Q: The target is glutamyl-tRNA amidotransferase from Planctomycetota, or possibly one domain of it.

Target sequence: MKERITKELKDAMRSRDKRRVSVLRMLLADIINVEKSGKDFKPIDVVRGYAKKLKKTIEEYERLQIQAEIDSCNEELKIVEEFLPKQMSDEELAKVVAELLESEKPGDIGSAMKIVMGKYKDVADGRKVQALVKEMFSKGIA

Starting minibinder sequence: SEEDREEAEEERRLAGRLREIAELEAEGNRVKRSRDLSRRARAEALERIGPHLKAATFRASGISAELQKRRRMRAQ

Modelled complex:
């Protein structure tokens, strides 16, 4: 992750893409700061956290109806999301969770979460998976 | 130099965000101290100001991090 962002930052500087340079510097700075804290971390979680904060900021500007900030933040979010796996749609996620639960037949929610996240951690939101698993266990006990 | 120009532009962006934050904080203080606002009107104003201040603060912190990274790279 850090190496990829560094390479893309150099490329963006050569092409004079100012917005991309700014975003990549901010991401790299955040990764380095967490690295220096000495705690175990995954660089992708730093990128996910930044994207989450940016999405919340977009929502705040949407409520305020400040279109220039909304547009700017959305352009930055597109760049950040290049480093994140494409997420499954709600329909795709429901389908694959149901198929896994039917085939593996885990005995409890914890086992189900382990199986689903073991296969799809990079492309599935854990909160959405948990909600689906809980719903399916309450309905699909039969 | 090109690097100096870019750093100056980022410093101006940061200064603009800090001024925006200061203006929002002053507006928030004025709303809290006003004797002319009803409790509901005061709460509604602060509900608008609070999220705006939080968004502006996040944007400023991003520019500050970018400037720190640029300065560290130049010091090497």
């Amino acid at each position: 992750m850090k190496e990829r962002i560094t390479k893309e930052l150099k490329d963006a500087m050569r092409s004079r893409d100012k917005r991309r340079v700014s975003v990549l510097r901010m991401l790299l700075a955040d990764i380095i700061n967490v690295e220096k804290s000495g705690k175990d971390f995954k660089p992708i979680d730093v990128v996910r956290g930044y994207a989450k904060k940016l999405k919340k900021t977009i929502e705040e500007y949407e409520r305020l109806q400040i279109q220039a900030e909304i547009d700017s933040c959305n352009e930055e979010l597109k760049i950040v999301e290049e480093f994140l796996p494409k997420q499954m749609s709600d329909e795709e996620l429901a389908k694959v969770v149901a198929e896994l639960l039917e085939s593996e037949k885990p005995g409890d929610i914890g086992s189900a979460m382990k199986i689903v996240m073991g296969k799809y951690k990079d492309v599935a939101d854990g909160r959405k998976v948990q909600a689906l698993v809980k719903e399916m266990f309450s309905k699909g006990i039969a | 130099s090109e690097e100096d120009r870019e750093e100056a532009e980022e410093e101006r962006r940061l200064a603009g965000r800090l001024r925006e934050i200061a203006e929002l904080e002053a507006e928030g203080n004025r709303v809290k101290r006003s004797r002319d606002l009803s409790r509901r009107a005061r709460a509604e104003a602060l509900e608008r100001i609070g999220p705006h201040l939080k968004a502006a603060t996040f944007r400023a912190s991003g520019i500050s991090a970018e400037l720190q990274k640029r300065r560290r790279m130049r010091a090497q």

A: All structures and outcomes here are computed predictions, and none has been checked by experiment.

Q: The first step is F58E, in the binder's second helix. How does it fare?

A: The variant is far less likely to bind, by the model. The binder's F58 rests its ring against the target's Y50, K53, L54 and T57, a helical patch with plenty of nonpolar surface. With glutamate there, the binder cannot be placed reliably, probably because a charged group is a poor substitute for that ring. The starting sequence remains the working design.

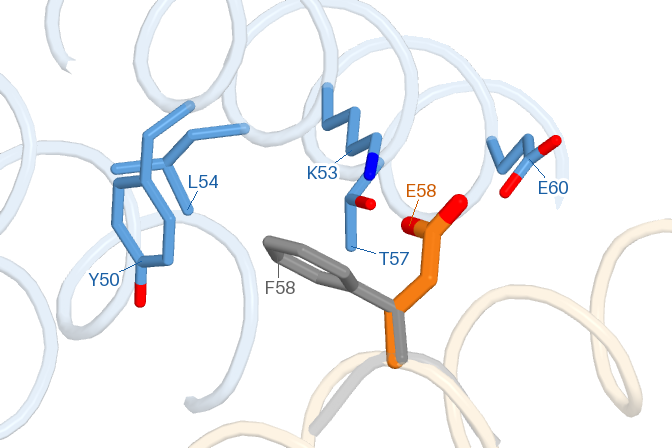
F58E, overlaid on the earlier pose near target Y50, K53, L54, T57 and E60, with the old side chain gray, the new one orange and target residues blue. These views use one predicted model apiece and draw its polar contacts as dashes; the description keeps to bonds found in a majority of the models.

Q: What about H52Y, on the same helix?

A: It is predicted to be strongly deleterious, so H52 stays. The histidine lies against the target's L64, while the tyrosine variant has no dependable bound structure. The larger ring may not fit the space, though that is an inference.

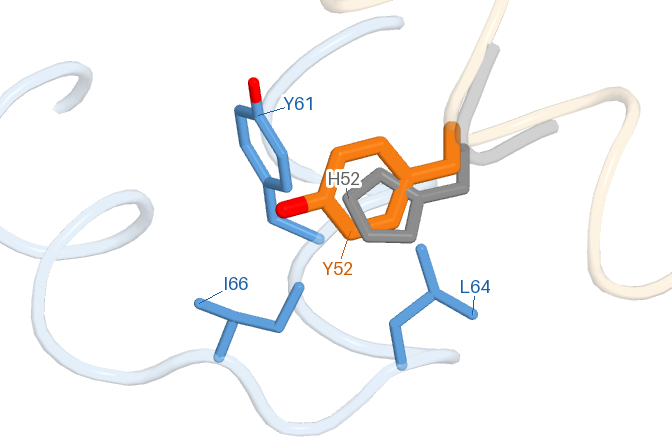
H52Y beside target Y61, L64 and I66.

Q: How does R59K compare with the working design?

A: It is a much poorer predicted binder and is dropped. The binder's R59 hydrogen-bonds to the target's S72, touches C73 and forms a salt bridge with E76. Lysine keeps the charge, yet the binding arrangement becomes uncertain. This suggests that the site needs arginine's reach and its broad, hydrogen-bonding guanidinium group.

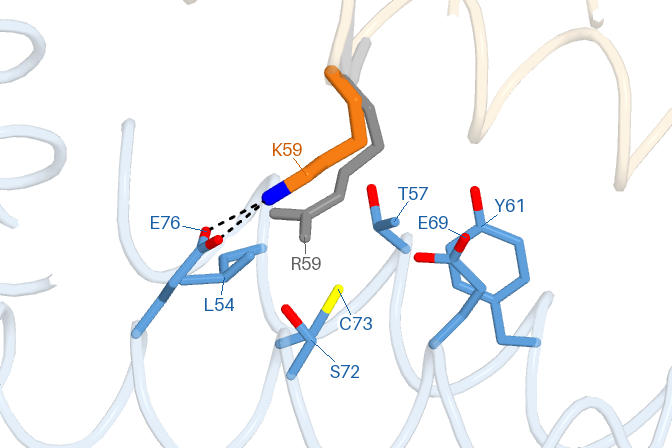
R59K among target residues including Y61, E69, S72, C73 and E76.

Q: What happens with F58H?

A: By the score, it is far inferior, and F58 is retained. Histidine is aromatic but smaller and more polar than phenylalanine, so it may cover the target's patch around Y50 and L54 poorly. No trustworthy complex emerges from which to read its contacts.

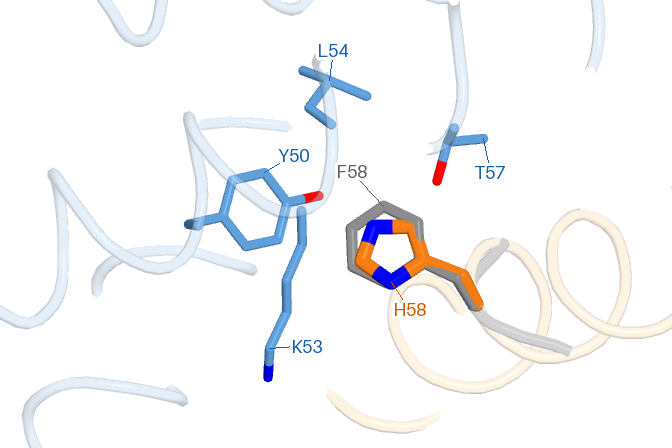
F58H, superimposed on the earlier pose, with target Y50, K53, L54 and T57.

Q: The next swap is A55E, also in the second helix. What is the result?

A: The model makes this variant less likely to bind. The binder's A55 sits against the target's Y61, whereas glutamate finds no consistent partner and the binder docks differently. A plausible reading is that a snug spot suited to a methyl group cannot take a longer, charged side chain. Alanine stays.

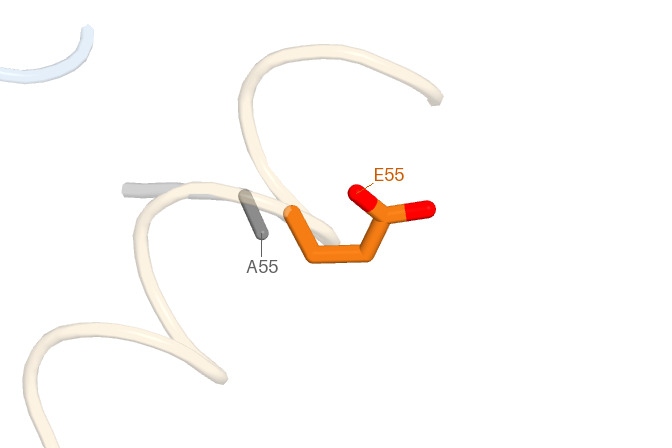
A55E, with the old binder overlaid on the variant's pose.

Q: And F58W?

A: That gives a far poorer predicted binder, leaving the working design unchanged. Phenylalanine's fit against the target's Y50, K53, L54 and T57 gives way to an unresolved placement. Tryptophan is aromatic and largely nonpolar too, so its extra bulk or different shape may be the trouble.

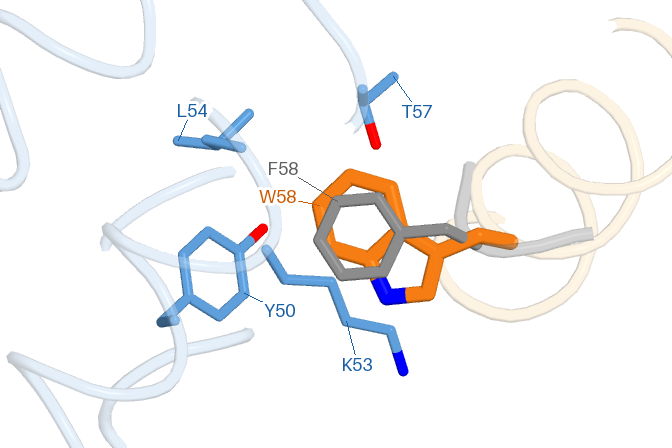
F58W with target Y50, K53, L54 and T57.

Q: What does P51A do, in the second helix?

A: It is predicted to be beneficial, and it enters the working design. Alanine touches the target's E60 just as proline does. Elsewhere, the binder's R48 gains contact with the target's L64, and its K69 with the target's R25. Proline lacks a backbone amide hydrogen and can distort a helix, so alanine may let this helix settle more comfortably on the target.

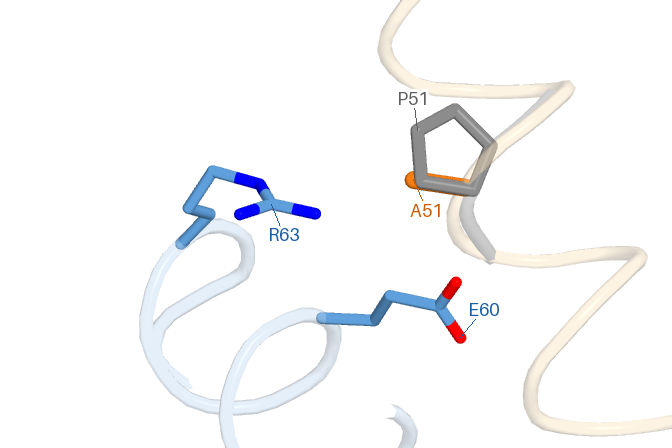
P51A near target E60 and R63.

Q: From there, how does A51K fare?

A: It is inferior by the score, so A51 is kept. In place of alanine's contact with the target's E60, lysine brings a positive charge near the target's R63. Other contacts shift as well. Naming the binder residue first, R17 gains a hydrogen bond to Y61, H52 meets E60 and A55 meets T57, while E10 loses its salt bridge to R25, R48 leaves L64 and F58 leaves T57. Repulsion from R63 may drive this rearrangement.

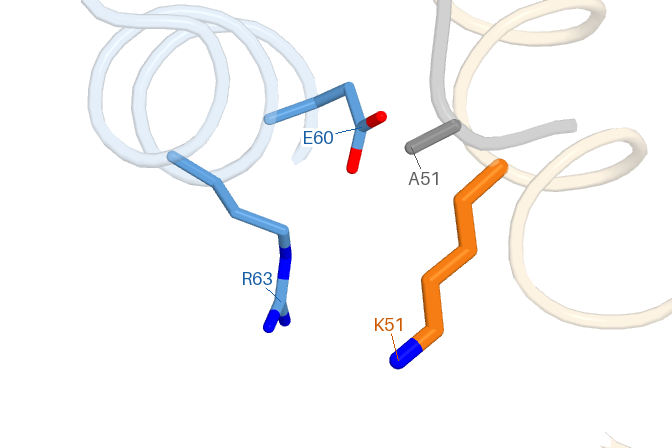
A51K alongside target E60 and R63.

Q: What comes of R70V, toward the end of the second helix?

A: This variant is more likely to bind, by the model, and becomes the working design. The binder's R70 holds a positive charge close to the target's R25, and valine replaces that likely repulsion with packing against the same residue. R25 also gains salt bridges with the binder's E6 and E66, while losing the one with E10. The target's arginine appears to prefer nonpolar and acidic neighbors.

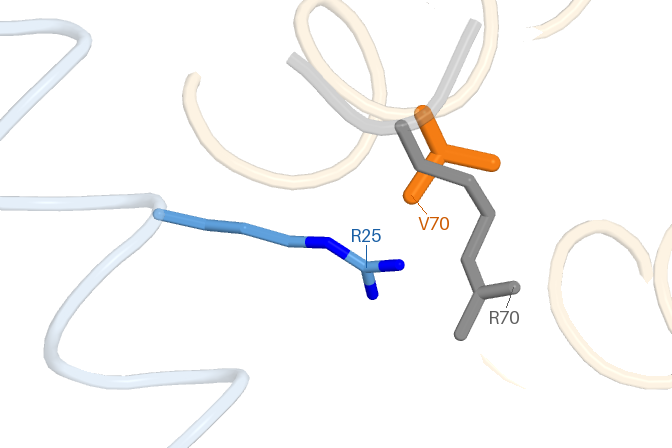
R70V next to target R25.

Q: And if the swap is V70N?

A: The prediction is strongly deleterious, and valine stays. V70 leans on the target's R25, but with asparagine the model cannot settle on a bound arrangement. Since asparagine is also uncharged, merely avoiding a positive charge seems insufficient. Its polar amide may pack poorly, and it tends to be a weak helix former.

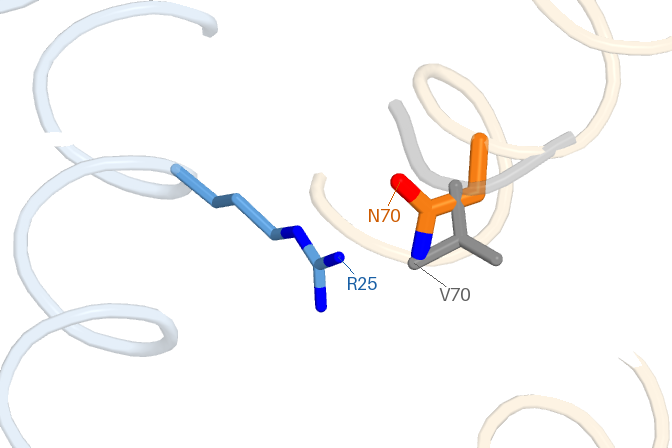
V70N, laid over the earlier pose, with target R25.

Q: How does F58I turn out?

A: It is much less likely to bind, according to the model, and is set aside. Isoleucine is hydrophobic, yet it yields no reliable complex. Its branched shape probably cannot reproduce the flat face that phenylalanine presents to the target's Y50, K53, L54 and T57.

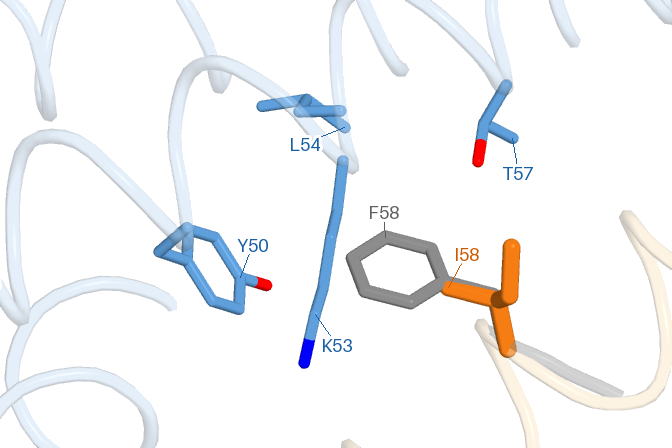
F58I, overlaid on the earlier pose, with target Y50, K53, L54 and T57.

Q: The next step is K54Y, in the binder's second helix. What is predicted?

A: The variant is far inferior by the score, so the lysine remains. The binder's K54 only grazes the target's K56 and E60, yet with tyrosine the binder's position becomes uncertain. Such light contacts do not explain so large an effect.

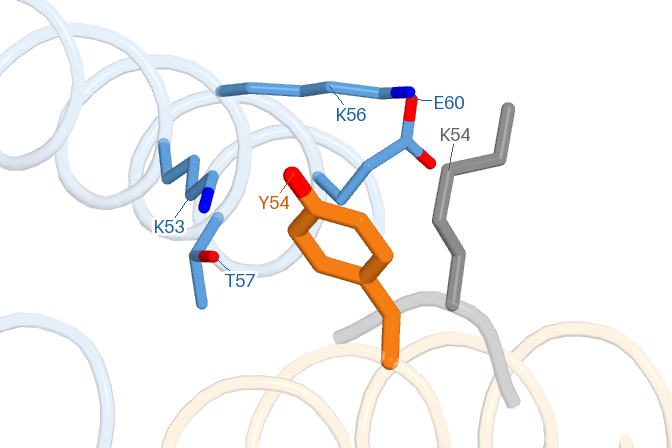
The binder's K54Y near target K53, K56, T57 and E60.

Q: What about K69Y, farther along that helix?

A: It makes a better predicted binder and is carried forward. In the working design, K69 touches the target's L28. Tyrosine keeps that contact and extends to L9, R25 and I32, so its ring seems to cover this largely hydrophobic surface more fully than a flexible lysine can. Nearby, the binder's Q68 gains a hydrogen bond to the target's N33, and its R72 comes to rest on the target's I32.

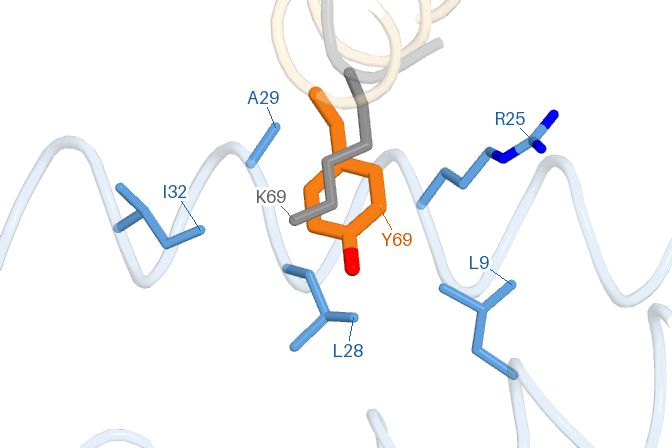
K69Y with target L9, R25, L28, A29 and I32.

Q: What is the effect of A51L?

A: It is predicted to be neutral. The binder's A51 now only brushes the target's E60 and L64, while leucine lies against E60, R63 and L64. The binder's E47 also gains a salt bridge to R63, and its A55 a backbone hydrogen bond to E60. The added contacts bring no clear benefit, for reasons they do not reveal, and the working design keeps alanine.

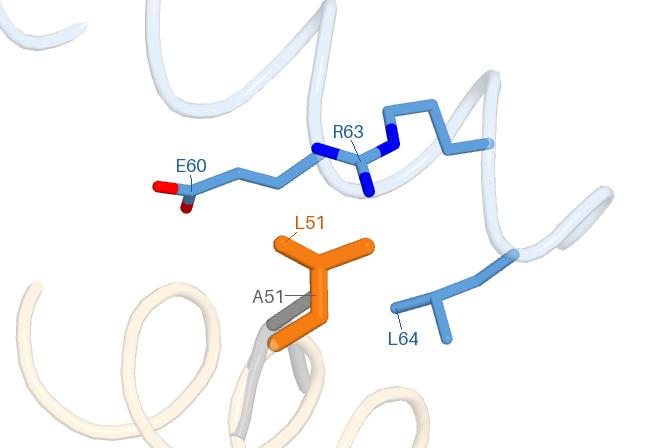
A51L beside target E60, R63 and L64.

Q: In the binder's first helix, how does E6P fare?

A: By the model, it is about as likely to bind as before, and it is not adopted. E6 forms a salt bridge with the target's R25, whereas proline has no lasting contact with the target. That bridge appears dispensable, and a proline so near the start of the chain may disturb the helix little.

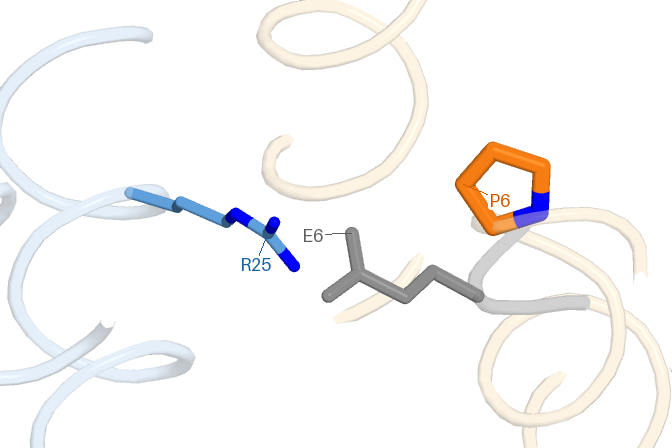
E6P shown with target R25.

Q: And E9R, on that same helix?

A: The two designs are about level by the score, so E9 stays. Although the binder's E9 pairs with the target's K18 in the starting complex, it has no stable partner in the working design. Arginine puts a like charge near K18 at no evident cost, perhaps because both side chains can move freely in solvent.

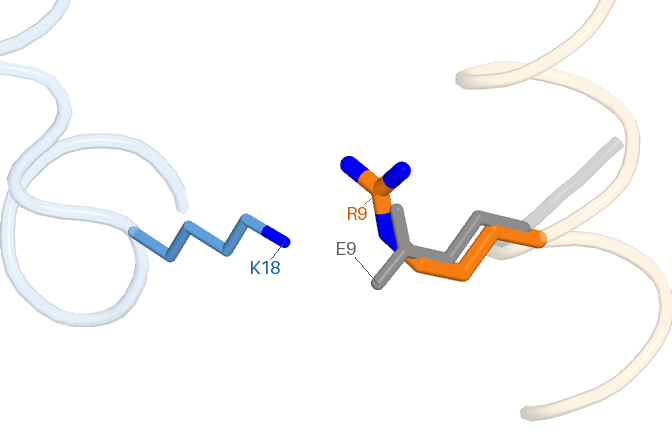
E9R shown with target K18.

Q: What does R72L do, near the end of the second helix?

A: This swap is predicted to be neutral, and R72 is kept. The arginine touches the target's I32 and sits near the positive charge of its K36. Leucine preserves the I32 contact and removes the like-charge pairing, which suggests that the pairing costs little.

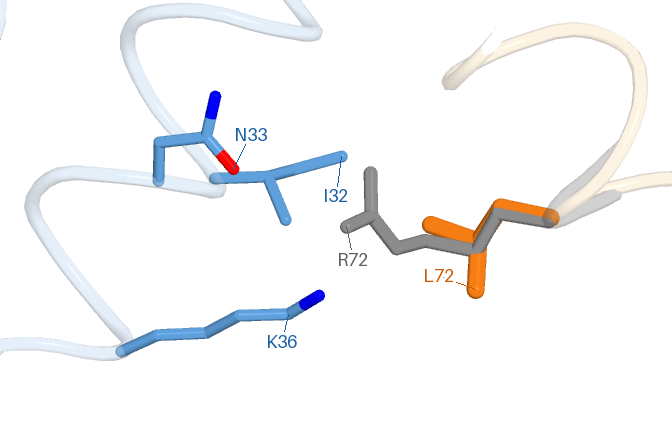
R72L near target I32, N33 and K36.

Q: Which design ranks highest overall?

A: The one carrying P51A, R70V and K69Y. It is a far better predicted binder than the start, and its interface is modelled with confidence.

Its sequence: SEEDREEAEEERRLAGRLREIAELEAEGNRVKRSRDLSRRARAEALERIGAHLKAATFRASGISAELQYVRRMRAQ

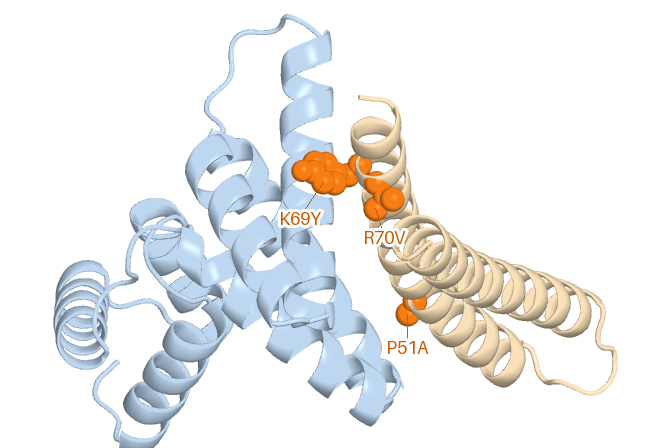
The whole final complex, with the target pale blue, the binder pale orange and the side chains from P51A, R70V and K69Y as orange spheres.

Q: What does this target want from a binder?

A: The predictions favor an interface carried mainly by the binder's second helix. In one region, they call for phenylalanine at 58 against the target's Y50, K53, L54 and T57, and arginine at 59, which in the final design bridges to the target's E69 and E76 and hydrogen-bonds to S72. Beside these, they favor a small alanine at 55 against the target's Y61, histidine at 52 against its L64 and I66, and an uncharged helix former such as alanine or leucine at 51.

Farther along, they favor tyrosine at 69 over the target's L9, R25, L28 and I32, and a nonpolar valine at 70 against R25, which also pairs with the binder's E66. Binder positions 6, 9 and 72 look more tolerant, though each is judged from a single swap.

The predictions argue against replacing F58 or R59 even with the chemically similar residues tried. They also disfavor tyrosine at 52 or 54, glutamate at 55, proline or lysine at 51, and arginine or asparagine at 70.